# Mutating a minibinder against nucleoid-associated protein cu1912

The target is nucleoid-associated protein cu1912 from Corynebacterium urealyticum.

Target sequence: MSQPNMNDIMAQAQRMQKQLQEAQAEIVASSIVGEAGNGKVTLVLSGGGEVQDLKIDQEVVDPEDVETLQDLIIGAFQDANQKLQDLAQEKMGPLADLGGGGLPF

Starting binder: MSRRSARRRRREERREYYRAVYIRAIDRFLRLASDDDEKARRIRRLKREAERLIEEPPDNIERFFREMDRIFDELIEIFR

Predicted starting complex, target first:
């Protein structure tokens, strides 16, 4: 193929970067619910990394076994982080499918 | 499969996914610069930075995105 038009390539590259930025902003603005203990502990994590809420069912609160509760809270946080990463893959999947963010070249 | 093995597999799947998004794009720019040694060297440096970010990402996904955005700003400027 002869040399592509550089102005068109640059415009498409800038459009790709804007699409990446828009997807990234959607992920950062999201709120993800993580859970552990069959839903007895739930945690809301923002895409920016802020813990926004934590709910603990009294059924899993045992003063003689605080370690289990601590593990459930950590597990809910880890579950929220995994779901955030899954959302990121979902939002950016079209960009990967279009050959590195929709570039024509 | 143990939980440790499942977490390791998910991390590697995530890395491969981010490589498909970011590294494949950088490689296309590298091909555009294939006959310009200085541009190619600058793009390879940016590619190594992106690879390091994917391999050892910051704890915060927003910071990861800011670093990638900076890399792509620089990448686009190489061709201006």
């Amino acid at each position: 193929m002869s040399q592509p038009n550089m102005n068109d390539i640059m415009a498409q590259a800038q459009r790709m970067q804007k699409q990446l930025q828009e997807a990234q902003a959607e992920i950062v603005a999201s709120s993800i619910v993580g859970e552990a203990g069959n839903g007895k502990v739930t945690l809301v994590l923002s895409g920016g990394g802020e813990v926004q809420d934590l709910k603990i069912d009294q059924e899993v609160v045992d003063p003689e076994d605080v370690e289990t509760l601590q593990d459930l809270i950590i597990g809910a946080f880890q579950d929220a982080n995994q779901k955030l990463q899954d959302l990121a893959q979902e939002k950016m999947g079209p960009l990967a499918d279009l050959g590195g963010g929709g570039l024509p070249f | 499969m143990s939980r440790r093995s499942a977490r390791r597999r998910r991390r590697e799947e995530r890395r491969e996914y981010y490589r498909a998004v970011y590294i494949r794009a950088i490689d296309r720019f590298l091909r555009l610069a294939s006959d310009d040694d200085e541009k190619a060297r600058r793009i390879r440096r940016l590619k190594r930075e992106a690879e390091r970010l994917i391999e050892e990402p910051p704890d915060n996904i927003e910071r990861f995105f800011r670093e990638m955005d900076r890399i792509f700003d620089e990448l686009i400027e190489i061709f201006r």

Every structure and binding outcome here comes from prediction rather than measurement.

## Helix 3 and the late turns of helix 1

What happens when the binder's Ile61 goes to Gln and Phe65 to Met? Both sit in helix 3, where Ile61 grazes the target around Leu84 and Phe65 rests against the target's Gln24, Ile27, Val28 and Met92. The mutant is predicted to bind far worse than the start, and cannot be placed reliably on the target. Losing the ring or adding a polar group could each spoil this largely greasy patch.

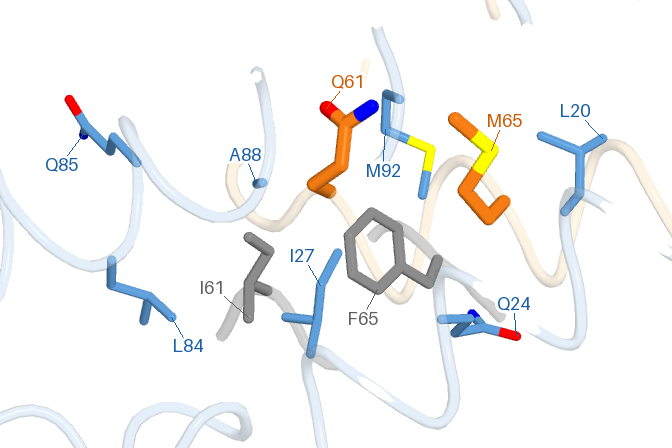
Ile61 to Gln and Phe65 to Met near the target's Gln24, Ile27, Leu84 and Met92, with old side chains gray, new ones orange and target residues blue. The close-ups each come from a single predicted structure, whose polar contacts are dashed; the text goes by what most predictions agree on, which may be fewer bonds.

How about Phe29 to Ile, in helix 1? The original ring lies against the target's Ala13 and Phe105. Predicted affinity is higher, and this mutant becomes the running best. Ile29 meets the target's Ile9, Gln12, Ala13 and Met16, although the binder's Arg28 loses its backbone hydrogen bonds to the target's tail. A compact, branched side chain probably fits this helical face more snugly.

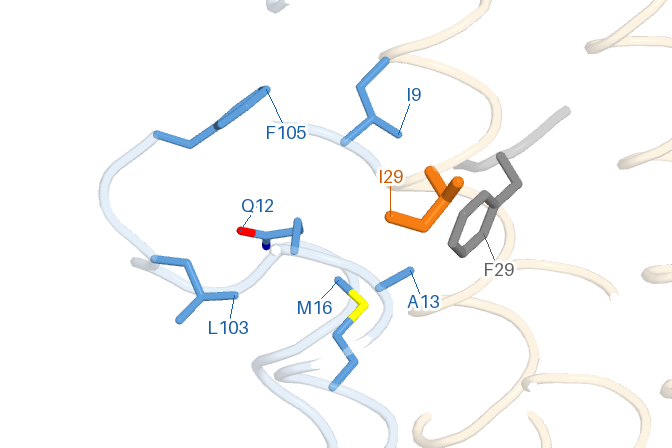
Phe29 to Ile beside the target's Ile9, Gln12, Ala13, Met16 and Phe105.

What does Arg80 to Ala do? This last residue of the binder leans on the target's Met10. The mutation is predicted to be tolerated, with no gain, so Arg80 stays. Alanine hardly reaches Met10, suggesting that the contact is worth little.

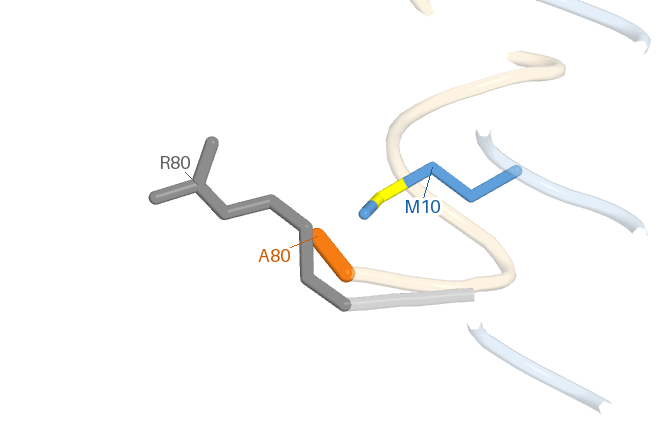
Arg80 to Ala next to the target's Met10.

## Side chains along both helices

How does the binder fare with Ala20 to Trp and Asp73 to Ser? Ala20, in helix 1, only brushes the target's Ala96, while Asp73, in helix 3, hydrogen bonds to the target's Gln17. The pair is predicted to bind worse than the running best. Trp20 presses on Ala96 and Ser73 keeps the bond, but the binder's Val21 and Tyr22 lose their packing on the target's Ala96 and Met92, respectively. The bulky indole may displace its neighbours, though the serine could share the blame.

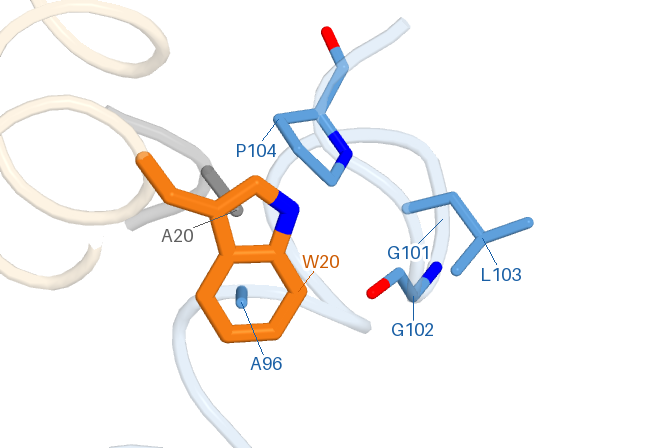
Ala20 to Trp near the target's Ala96 and the stretch from Gly101 to Pro104.

What comes of Phe72 to Tyr? This helix 3 ring touches the target's Gln17 and Leu20. Predicted affinity is about the same, and the mutation is left behind. Tyrosine keeps those partners, so its hydroxyl seems to find room without adding anything useful.

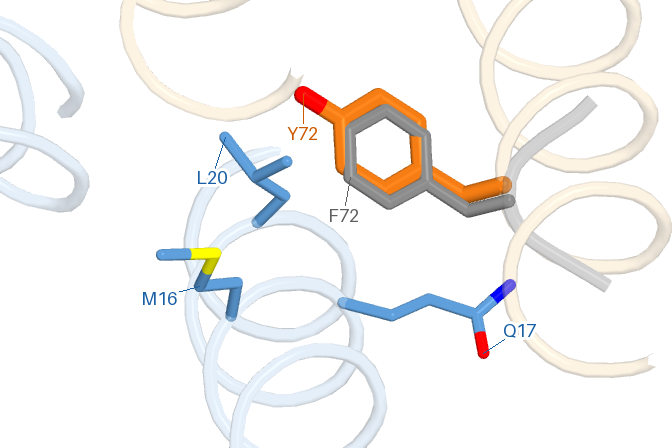
Phe72 to Tyr with the target's Met16, Gln17 and Leu20.

Does Arg7 to Lys matter? Early in helix 1, Arg7 has no lasting contact with the target. The mutant is predicted to bind about as well as the running best, which stands. Lysine keeps the positive charge and just skims the target's Gln78, a small change at the fringe.

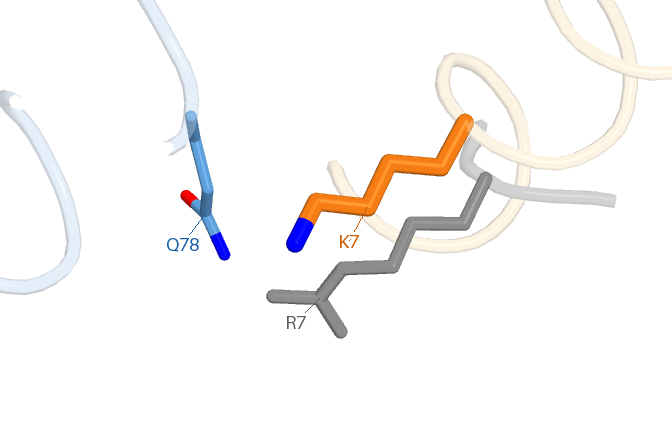
Arg7 to Lys near the target's Gln78.

## The face of helix 1

What follows from Arg14 to Ala with Tyr22 to Trp? Arg14 lies against the target's Gln85; Tyr22 packs against its Leu20 and Met92 and hydrogen bonds to its Gln24. The combination is predicted to be severely damaging. The binder shifts, leaving Ala14 by the target's Gly102 and Leu103, and Trp22 on its Met16 and Leu20 without the Gln24 bond. Tryptophan may be too large for the tyrosine's site, but losing Arg14 could also contribute.

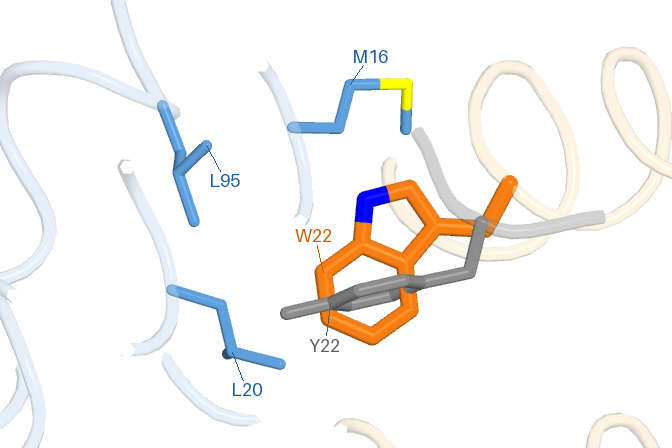
Tyr22 to Trp near the target's Met16, Leu20 and Leu95, with the old binder laid onto the new pose.

And Arg28 to Gln? The binder's arginine stretches across the target's Met16 and Gly99. Predicted affinity holds roughly steady, so Arg28 remains. Glutamine reaches the same residues, which implies that the positive charge is dispensable.

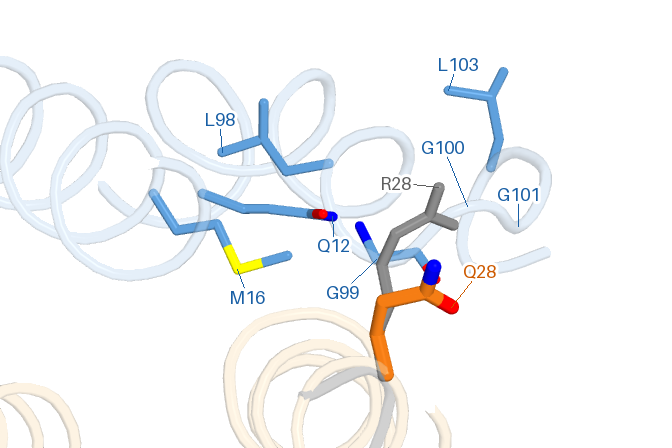
Arg28 to Gln beside the target's Met16, Gly99 and neighbouring residues.

What about Arg14 to Glu together with Phe79 to His? Arg14 rests on the target's Gln85, and Phe79, at the end of helix 3, covers its Met6, Ile9 and Met10. This mutant is predicted to bind much worse. Glu14 keeps Gln85 and adds a hydrogen bond to the target's Gln82, but His79 loses Ile9, and the binder's Ile29 slips off Ile9 and Gln12. A polar ring probably suits this hydrophobic patch poorly, though the charge reversal cannot be ruled out.

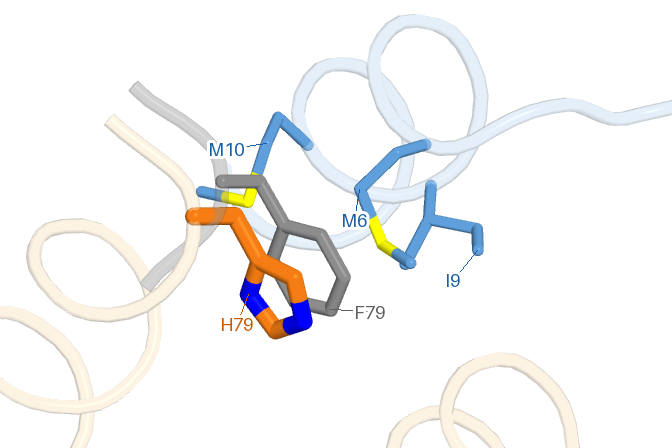
Phe79 to His against the target's Met6, Ile9 and Met10.

## Around the loop and across to helix 1

What is the effect of Asn60 to Leu? Asn60 sits in the binder's loop before helix 3, against the target's Gly48. The swap is predicted to be neutral and is not kept. Leucine makes only glancing contact with the target's Gly49; this glycine-rich turn offers a greasy side chain little to grip.

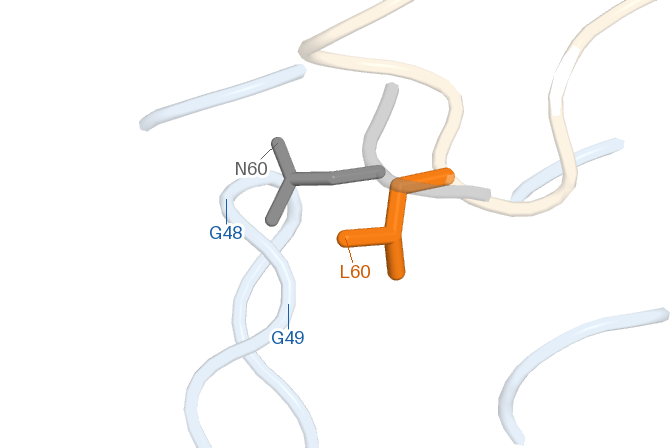
Asn60 to Leu by the target's Gly48 and Gly49.

How do Leu32 to Phe and Asn60 to Ala work together? Leu32, in helix 1, touches the target's Ile9, and Asn60 its Gly48. Predicted affinity is lower. Phe32 spreads over the target's Asn5, Met6 and Ile9, Ala60 scarcely meets the glycines, and the binder moves, breaking the bond from its Tyr22 to the target's Gln24. Since position 60 accepts leucine, the larger ring is the likelier culprit, although neither mutation is tested alone.

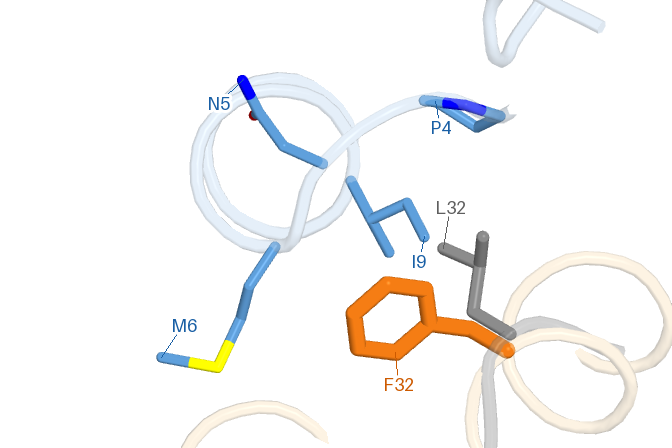
Leu32 to Phe near the target's Pro4, Asn5, Met6 and Ile9, with the old binder laid onto the new pose.

What does Arg28 to Phe bring? Again the binder's starting contacts are the target's Met16 and Gly99. The mutation is predicted to be tolerated, and the running best is unchanged. The ring keeps both and also reaches the target's Gln12 and Phe105. Why that extra packing earns nothing is unclear from the contacts.

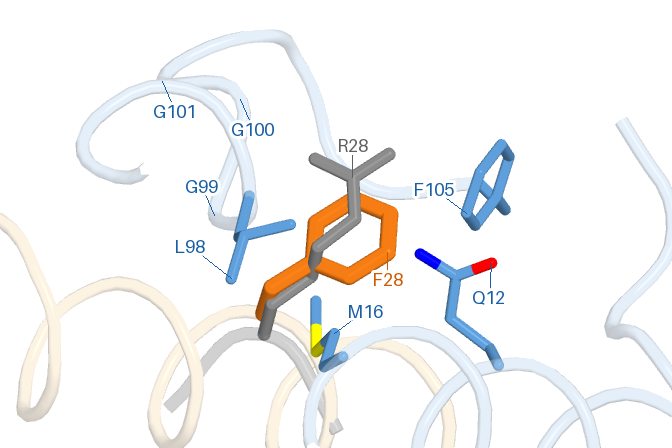
Arg28 to Phe among the target's Gln12, Met16, Gly99 and Phe105.

Where do Arg31 to His and Phe65 to Ile lead? Arg31, in helix 1, has no stable partner on the target, whereas Phe65 sits among the target's Gln24, Ile27, Val28 and Met92. Predicted affinity is far lower, and no trustworthy binding pose emerges. Suspicion falls mainly on Ile65, which is hydrophobic but, like methionine, lacks the broad, flat ring.

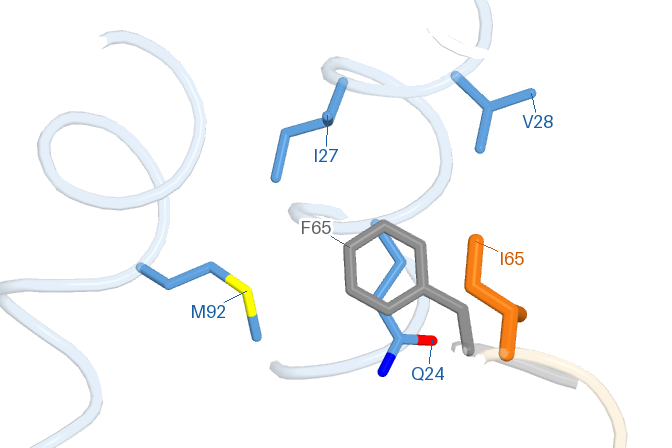
Phe65 to Ile by the target's Gln24, Ile27, Val28 and Met92, with the mutant laid onto the earlier design's pose.

How does Glu62 to Thr turn out? Near the start of helix 3, Glu62 lies along the target's Val28. The mutant is predicted to bind worse. Threonine only grazes the target's Val28 and Gly48, so glutamate's longer carbon stem probably supplies useful packing.

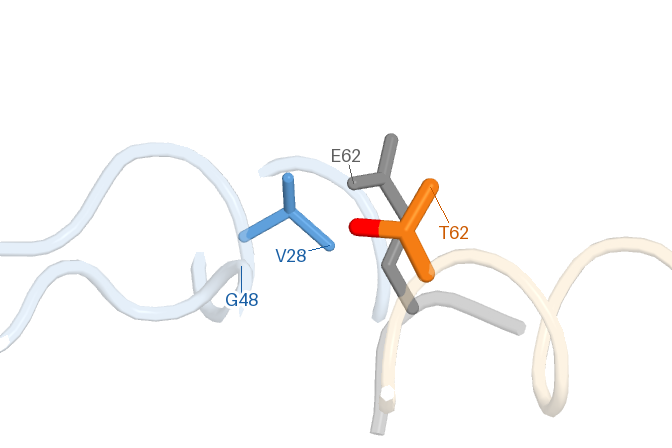
Glu62 to Thr near the target's Val28 and Gly48.

## The central rings and their helix 3 neighbours

What results from Tyr17 to Phe plus Phe72 to Leu? Tyr17, in helix 1, touches the target's Gln89 and hydrogen bonds to the backbone of its Ala88 and Gln89. Phe72 meets the target's Gln17 and Leu20. The pair is predicted to be advantageous, and both mutations join Ile29 in the new running best. Phe17 lies across the target's Ala88, Gln89, Met92 and Gly93, while Leu72 keeps only Gln17. Shedding the hydroxyl may let the ring settle flat against that helix, but the credit cannot be divided between the mutations.

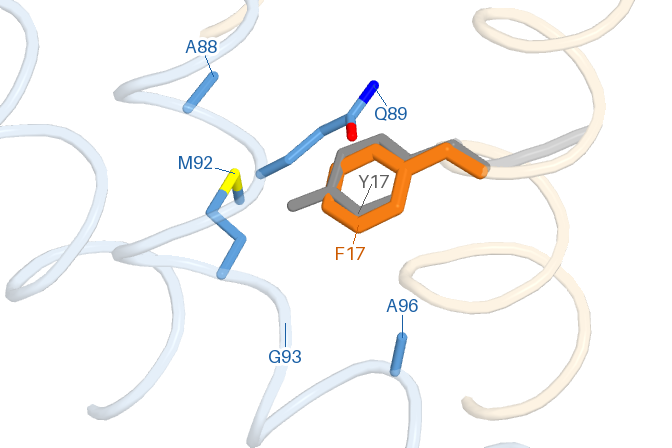
Tyr17 to Phe along the target's Ala88, Gln89, Met92, Gly93 and Ala96.

What does Phe65 to Asn do on its own? The binder's ring still nestles against the target's Gln24, Ile27, Val28 and Met92. The mutation is predicted to be highly damaging, leaving no convincing pose. A small polar amide presumably cannot cover this patch. With position 65 now isolated, losing the ring looks like a plausible cause in the methionine and isoleucine mutants too.

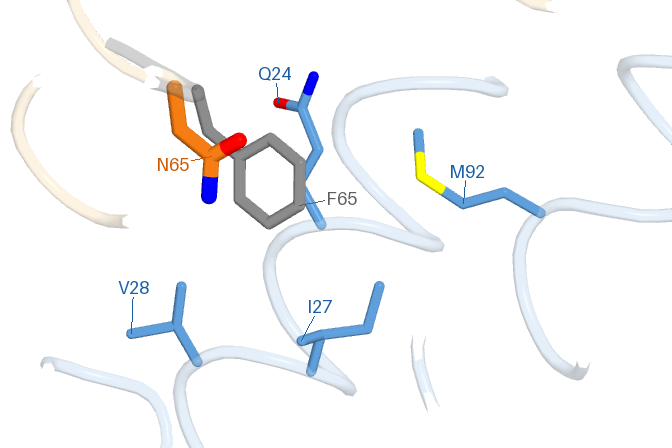
Phe65 to Asn by the target's Gln24, Ile27, Val28 and Met92, with the mutant laid onto the earlier design's pose.

How about Tyr22 to Arg? The binder's tyrosine pairs packing on the target's Leu20 and Met92 with a hydrogen bond to its Gln24. This mutant is predicted to bind far worse, and its position on the target is uncertain. Arginine would bring charge to a greasy site and, like tryptophan, probably cannot reproduce the placement of tyrosine's ring and hydroxyl.

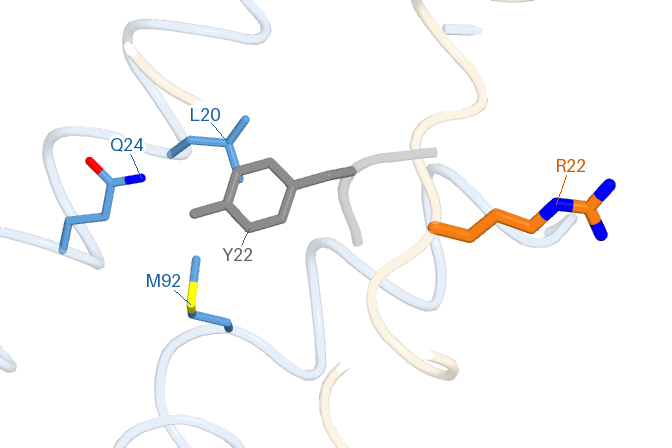
Tyr22 to Arg near the target's Leu20, Gln24 and Met92, with the mutant laid onto the earlier design's pose.

What changes with Ile76 to Val? In helix 3, Ile76 contacts the target's Ala13, Gln14 and Gln17. Predicted affinity barely moves, and isoleucine stays. Valine trades Gln17 for the target's Met10, so either branched side chain seems adequate.

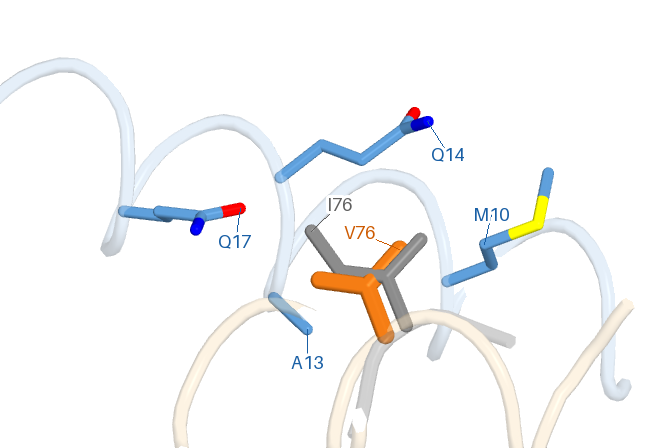
Ile76 to Val among the target's Met10, Ala13, Gln14 and Gln17.

And Ile61 to Leu alongside Ile76 to Val? Ile61 rests on the target's Leu84, and Ile76 on its Ala13, Gln14 and Gln17. The pair is predicted to be tolerated, without displacing the running best. Leu61 holds Leu84 and Val76 keeps Ala13 and Gln14, while the binder's Tyr18 and Asn60 lose hydrogen bonds. Preserving the hydrophobic character appears to be enough.

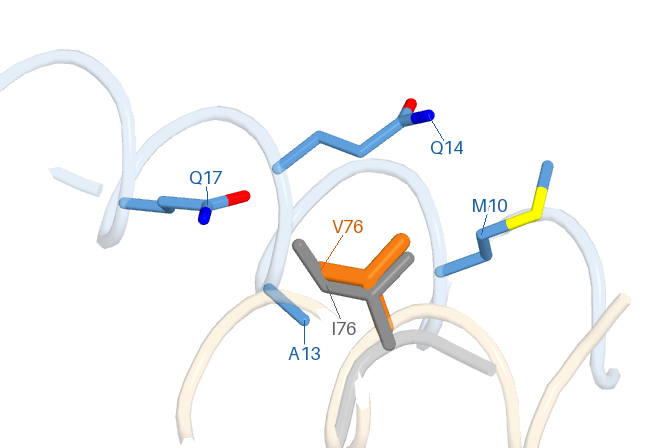
Ile76 to Val, from the double mutant, beside the target's Met10, Ala13, Gln14 and Gln17.

## The whole interface

The best design overall carries Tyr17 to Phe, Phe29 to Ile and Phe72 to Leu. It is predicted to bind far better than the start, with a confidently modelled interface.

Final binder: MSRRSARRRRREERREFYRAVYIRAIDRILRLASDDDEKARRIRRLKREAERLIEEPPDNIERFFREMDRILDELIEIFR

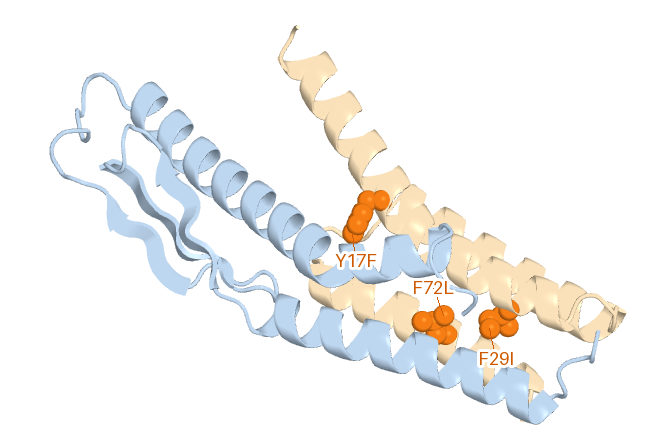
The final complex, with the target pale blue, the binder pale orange and the side chains that differ from the start as orange spheres.

The predictions favor a binder anchored by Phe65, on the target's Ile27, Val28 and Met92, and Tyr22, which packs on the target's Leu20 and Met92 and hydrogen bonds to its Gln24. Every mutant that replaces either is predicted to bind far worse. They also favor compact, branched Ile29 against the target's first helix, Glu62 reaching its Val28, and Phe17 paired with Leu72.

On less direct evidence, they favor keeping the binder's Phe79 over the target's Met6, Ile9 and Met10, and its Arg14 beside the target's Gln85. Medium-sized hydrophobic side chains suit binder positions 61 and 76, while positions 7, 28, 60 and 80 accept some change without predicted gain.

The things to avoid are small polar or charged replacements for the anchoring rings and, more tentatively, extra bulk at binder positions 20, 22 and 32. In these models, added contacts count for little when they unsettle the packing around them.